# Designing a minibinder for CDP-paratose 2-epimerase

The starting design is an 88-residue minibinder that lays two helices against CDP-paratose 2-epimerase from Planctomycetota. All structures and binding effects here are computed, not measured.

Target: MAVFEASVELACSPETVFEFLVQPENIRLITPSSVMLVFDAAPQQLSLGARMEFRVQAYGVVRSAVHDVTEWDEPRKFVERQVEGPLGSWEHEHFFTPISHGCRVTDRITFVPPGGVLGLLINERKIRESLEDGFGHRHHELEKQFGTPSGAA

Starting design: HMEEFLDLLDQAEALLDRADEIAERYGVLGDPELKEILEEVARVQRKLVRDYRNPASDWEDVKRETERELRRLKRKLERFERRAKAAQ

Predicted starting complex, target first:
């Protein structure tokens, strides 16, 4: 079991970025095009018990997945969990922490790499590299959208 | 072309799923020939995604080449399965 965590600080309220990030279309727009995120089924806006069915390209393979929203504490937190997909397990905690002049968004992912034949192609190190690249891109897009807190400026 | 693109990706994913079934059924997870087939499927998927995203690509050529490669890999996997079964 492995843990990945990344944060970004934004010049907006927790409510504002929460509302943005619980719309699957917005997630698609801030995901690198190389990941090729395609939703086969998802609601326009997430809520507790919402289900997302999608496919992604990771590490040169394209795989289908189903995730459910398992925790919902608006506007501070929500959690999604892999119900079906390529990894041994996947839990993504989204935290929205108020700060001076903005919000800190923290993504914490707890995962187990794939078993079976897919495990021959994909390991923890490759997954971490993809998460670093993917959330680096996502957080940069959020900074462009919402600005960064610069209380001194 | 989105529907055709996604269908080709589904066909490639089905080969990965079948390889997993073969590995489990015959206990051949570590077999280097199986790993080679998996890597080839992955390369076909990567090329398909790259070509689909490239506006200069001729989609009919991309589709035809991808279909040919997937048929070749499907047959290669079938032959591997027959050998794995025979080695039981």

On the binder's first helix, Phe5 and Leu9 rest against target Met36, Asp10 forms a salt bridge with target Arg55, and Glu13 and Asp17 pair with target Arg63. Binder Asp20, Leu29 and Leu38 gather around target Val117. The second helix runs along target Gly60 to Val62 and reaches Ser33. Each round changes the best design so far, called the incumbent.

Round 1. What happens with L9Y and A19V, both on the first helix? Prediction: Computed affinity falls sharply, and the starting design stays. Binder Leu9 lies against target Met36 and Val62, while Ala19 grazes target Val117. The variant cannot be placed reliably on the target, so its contacts offer no explanation, and neither change can be singled out.

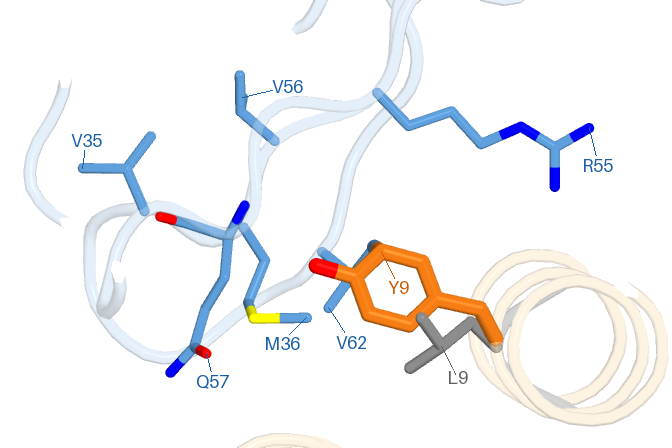
L9Y near target Met36, Arg55 and Val62, with the old side chain gray, the new one orange and target residues blue. These views use one predicted model apiece and draw its polar contacts as dashes; the text counts only contacts that most of the models share.

Round 2. How does L38I, on the second helix, fare? Prediction: Modelled affinity holds about level, and Leu38 stays. Isoleucine keeps leucine's contact with target Val117 and also reaches Leu121. These similarly sized side chains appear to suit the hydrophobic patch about equally.

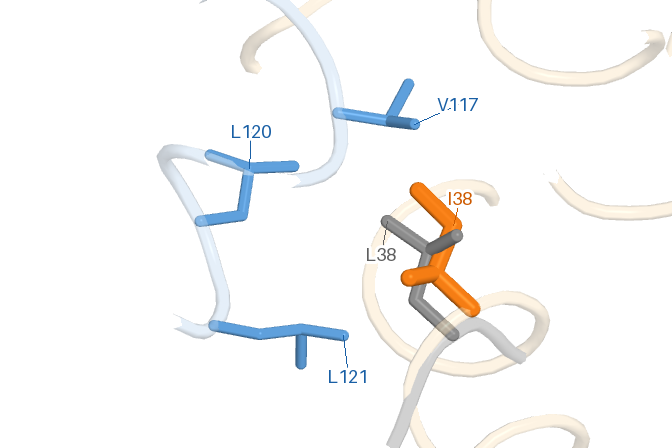
L38I beside target Val117, Leu120 and Leu121.

Round 3. What follows from A42T and Q45Y on the second helix? Prediction: Predicted affinity falls, so both are dropped. Binder Thr42 sits against target Gly60, which alanine only brushes. Tyr45 keeps glutamine's packing with target Val61 and Val62 and its hydrogen bond to the Val62 backbone, and adds Gly60. These contacts do not explain the loss.

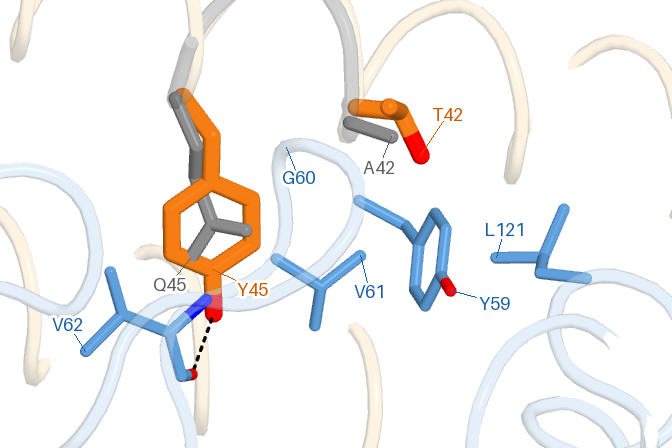
A42T and Q45Y with target Gly60, Val61 and Val62.

Round 4. What does L16F do on the first helix? Prediction: Predicted affinity rises sharply, making this the incumbent. Binder Leu16 rests on target Val61, whereas Phe16 spans Val61, Leu118 and Leu121. Binder Ala19 also settles against target Val117. The larger ring probably buries more hydrophobic surface by bridging the target's strand and helix.

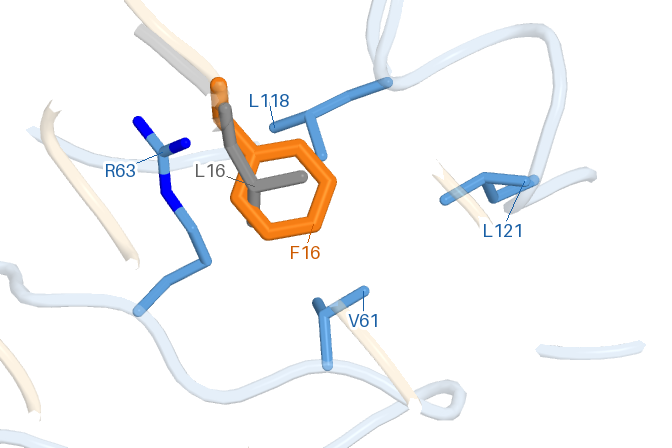
L16F among target Val61, Leu118 and Leu121.

Round 5. How does the first helix take L9K? Prediction: There is a large fall in predicted affinity, and Leu9 stays. Lysine leaves leucine's partner, target Val62, to lie along Arg55 and hydrogen-bond with Ser64. Binder Leu6 loses its backbone hydrogen bond to target Arg55. Lost hydrophobic packing and a positive charge beside an arginine are plausible causes.

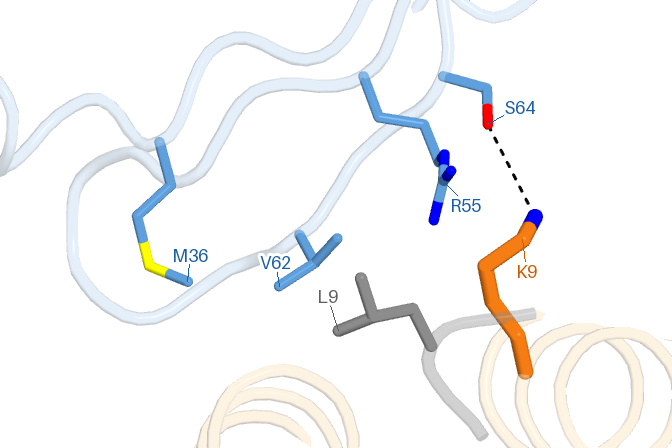
L9K with target Arg55, Val62 and Ser64.

Round 6. What comes of pairing D10E on the first helix with Q45Y on the second? Prediction: Computed affinity falls steeply, and neither is kept. In the incumbent, Asp10 pairs with target Arg55 and Gln45 bonds to the backbone of target Val62. The variant has no dependable pose, so the fate of these contacts is unknown. Tyr45 again appears in a losing pair, but is not tested alone.

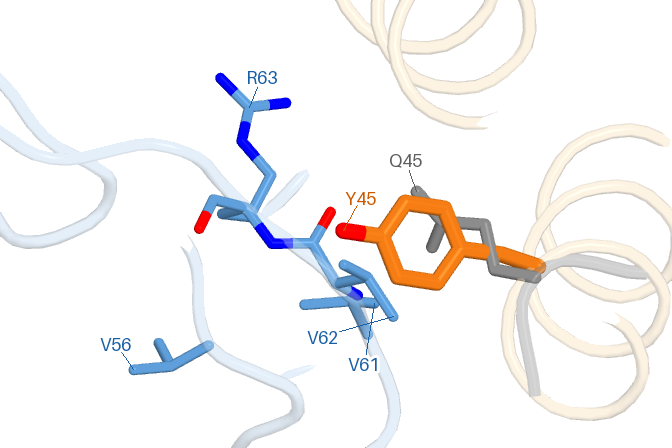
Q45Y near target Val61, Val62 and Arg63, with the variant laid onto the earlier design's pose.

Round 7. What is the effect of F16I on the first helix? Prediction: Modelled affinity falls, so Phe16 remains. Isoleucine only skims target Val61 and Leu118 and misses Leu121, while binder Ala19 loses its packing with target Val117. Like leucine, isoleucine seems too small to fill the space the ring occupies.

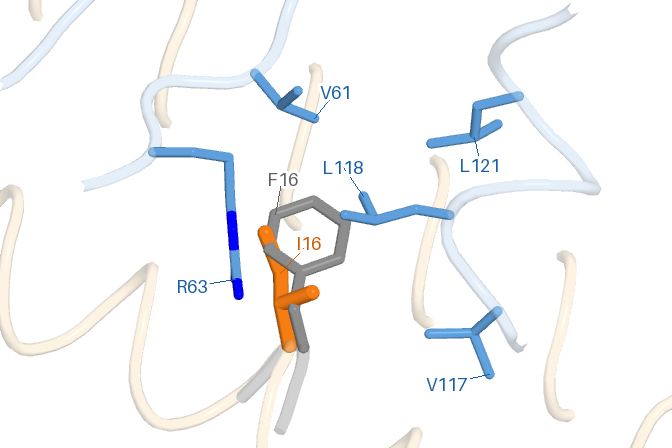
F16I among target Val61, Val117, Leu118 and Leu121.

Round 8. How do L9Y and Q45V, one on each helix, behave together? Prediction: Predicted affinity is about unchanged, and the incumbent stands. Binder Tyr9 keeps target Val62 and adds Met36, Arg55 and Gln57. Val45 touches target Gly60 and Val62 but cannot make glutamine's hydrogen bond, and binder Glu13 loses its salt bridge to target Arg63. Gains and losses may cancel, and Tyr9 is evidently tolerable in this setting.

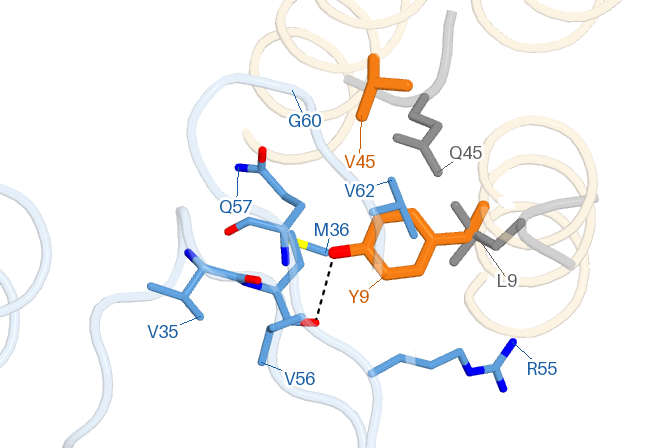
L9Y and Q45V with target Met36, Arg55, Gly60 and Val62.

Round 9. What results from A19M and D20E, neighbours on the first helix? Prediction: Computed affinity hardly moves, and neither is adopted. Binder Met19 meets target Val117 as alanine does. The longer Glu20 bonds to the backbones of target Val117 and Leu118, where aspartate bonds only to Val117. Binder Phe16 loses target Leu121, which may offset that gain.

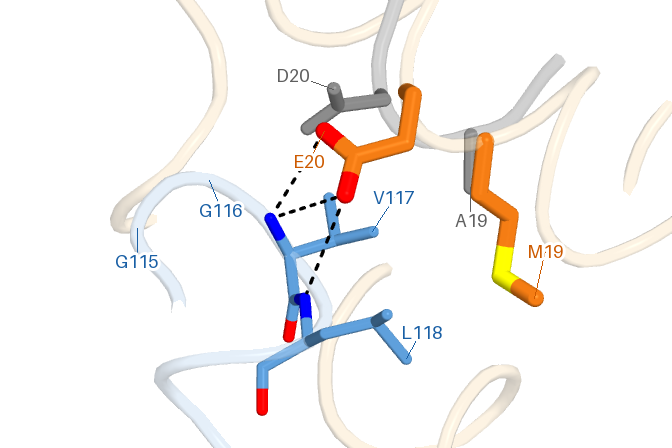
A19M and D20E beside target Gly116, Val117 and Leu118.

Round 10. Where do Q45L and R53V, on the second helix, lead? Prediction: The pair lowers predicted affinity and is discarded. Binder Leu45 lies against target Gly60 and Val62 without glutamine's bond to the backbone. Val53 rests on target Met36, which arginine scarcely reaches in the incumbent. The missing bond may matter, but round 8 loses it with no net cost, so the cause is uncertain.

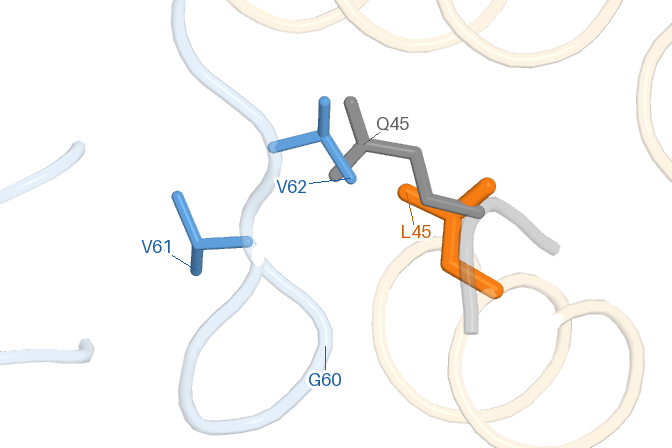
Q45L with target Gly60, Val61 and Val62.

Round 11. What happens when the first helix carries E13Y? Prediction: Predicted affinity falls, and Glu13 stays. Glutamate forms a salt bridge with target Arg63 and hydrogen-bonds to the backbone and side chain of Ser64. Tyrosine merely leans on target Val62 and Arg63, and binder Leu6 loses its bond to target Arg55. Packing seems a poor substitute for this polar network.

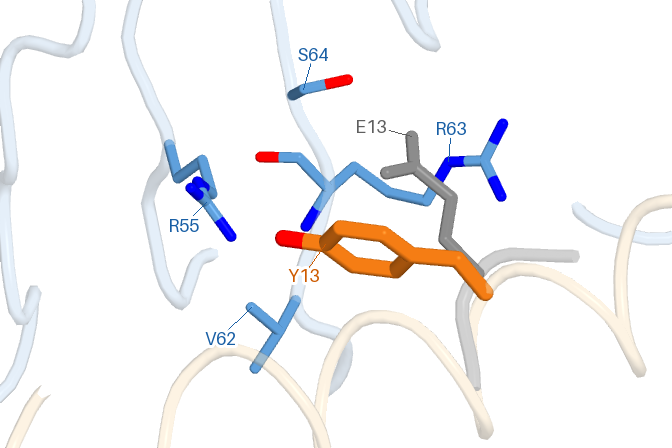
E13Y beside target Val62, Arg63 and Ser64.

Round 12. How does A19M on the first helix fare with R53Q on the second? Prediction: Modelled affinity rises, and both enter the incumbent. Binder Gln53 replaces arginine's glancing contact with a hydrogen bond to the backbone of target Ser33, while Met19 stays on target Val117. Binder Leu9 gains target Met36 and Leu38 gains target Leu120, although Phe16 loses target Leu118 and Leu121. The new bond is a plausible contributor, but neither change is isolated.

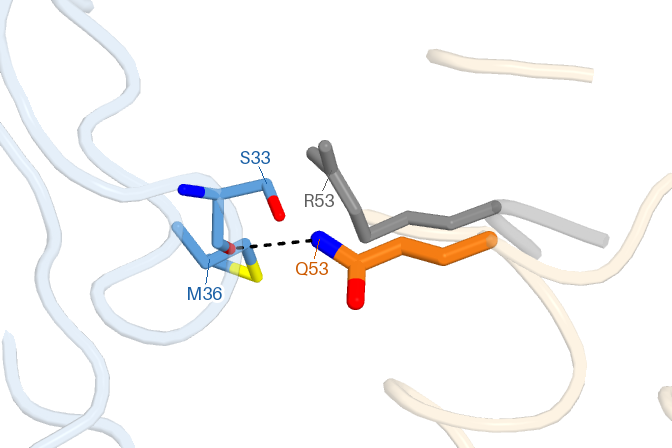
R53Q with target Ser33 and Met36.

Round 13. What do E13R and R46V, one on each helix, produce? Prediction: Computed affinity falls, leaving the incumbent in place. Binder Arg13 gives up glutamate's bonds to target Arg63 and Ser64, and binder Asp10 loses its salt bridge to target Arg55. Val46 touches target Gly60 as arginine does. Together with round 11, this suggests the lost glutamate is costly, though R46V may contribute.

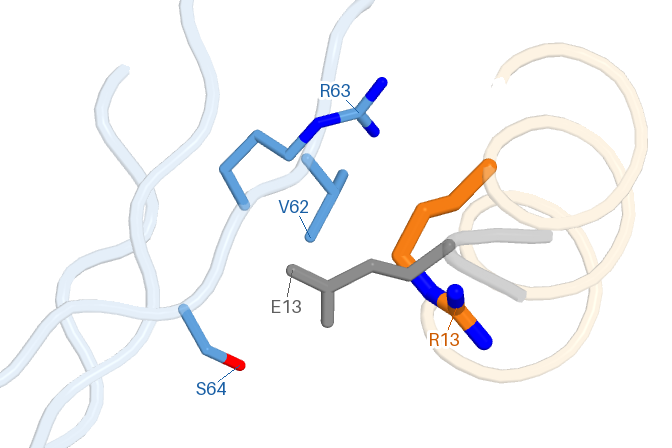
E13R near target Val62, Arg63 and Ser64.

Round 14. What about M2H, at the start of the first helix? Prediction: Predicted affinity stays much the same, and Met2 is retained. Methionine has no lasting contact with the target, and histidine only brushes target Val38. The position probably lies too near the edge to matter much.

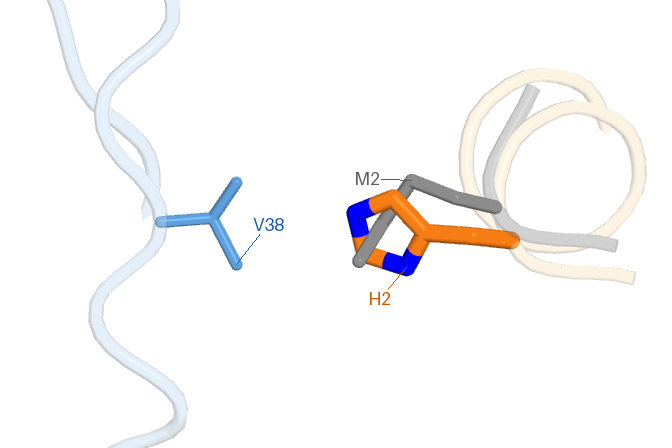
M2H near target Val38.

Round 15. What does D20E do alone on the first helix? Prediction: Modelled affinity is essentially steady, so Asp20 stays. Glutamate keeps the bond to the backbone of target Val117, adds one to that of Leu118, and lies against Gly116 and Val117. The cost of ordering a more flexible side chain may cancel the added contacts.

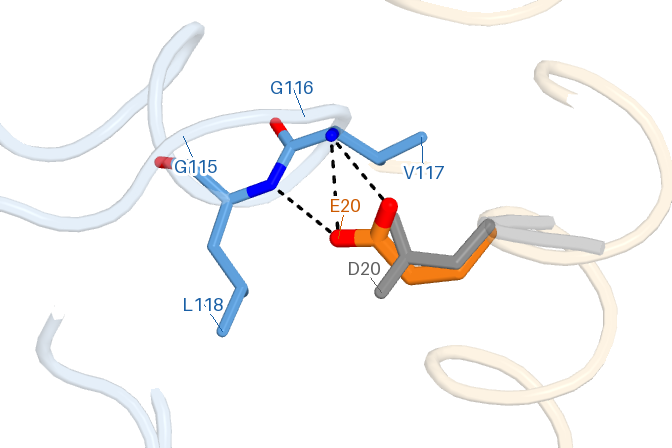
D20E beside target Gly116, Val117 and Leu118.

Round 16. And D20E together with L38A on the second helix? Prediction: Predicted affinity rises, and both are carried forward. Binder Glu20 makes the same contacts as in round 15. Ala38 gives up leucine's contacts with target Val117 and Leu120 but keeps Leu121, and binder Phe16 regains target Leu118 and Leu121. Since D20E alone is neutral, L38A makes the difference, at least alongside Glu20. The smaller side chain may let the target helix settle against the ring.

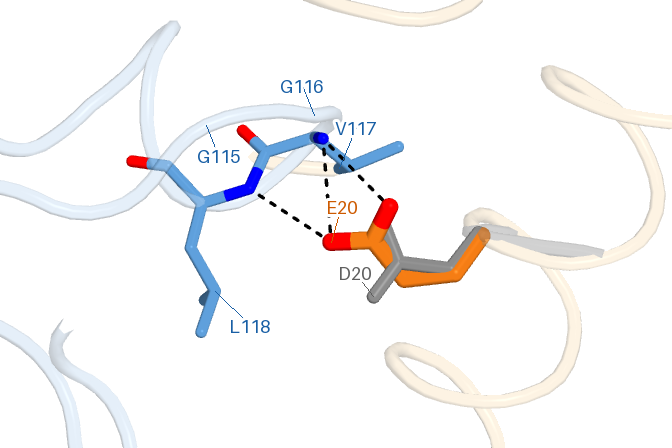
D20E with target Gly115 through Leu118.

Round 17. How does L6W, on the first helix, turn out? Prediction: Computed affinity falls, and Leu6 stays. Tryptophan still lies against target Arg55 and also reaches Val38, but the backbone hydrogen bond to Arg55 disappears. Binder Arg46 also loses its bond to the backbone of target Gly60. The bulky ring may nudge the binder out of position.

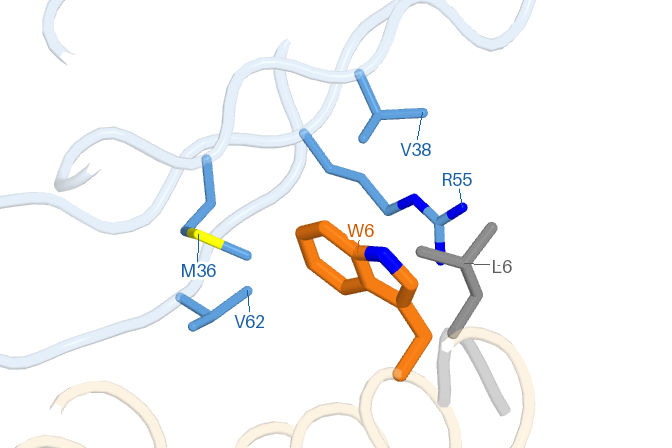
L6W near target Met36, Val38 and Arg55.

The best design is the incumbent from round 16, carrying L16F, A19M, D20E, L38A and R53Q. Its predicted affinity is far above that of the starting design, and its interface is modelled with confidence.

Final design: HMEEFLDLLDQAEALFDRMEEIAERYGVLGDPELKEIAEEVARVQRKLVRDYQNPASDWEDVKRETERELRRLKRKLERFERRAKAAQ

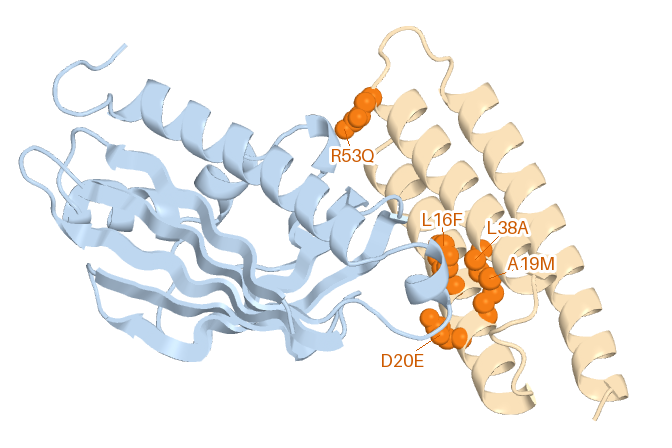
The final complex, with the target pale blue, the binder pale orange and side chains that differ from the start as orange spheres.

The predictions favor an aromatic ring at binder position 16, where phenylalanine bridges target Val61, Leu118 and Leu121. Nearby, they favor a small residue at 38, alongside Met19 on target Val117 and Glu20 bonded to the backbone of that target helix. Extra contacts alone do not ensure a predicted gain.

Facing target Arg55 and Arg63, the favored binder keeps acidic Asp10, Glu13 and Asp17, with the firmest evidence for Glu13. Position 9 suits an uncharged side chain that packs against target Val62. Glutamines at 45 and 53 bond to the backbones of target Val62 and Ser33, though their support comes only from paired changes. The predictions argue against lysine at binder position 9, tyrosine and probably arginine at 13, smaller aliphatic residues at 16, tryptophan at 6 and, less certainly, tyrosine at 45.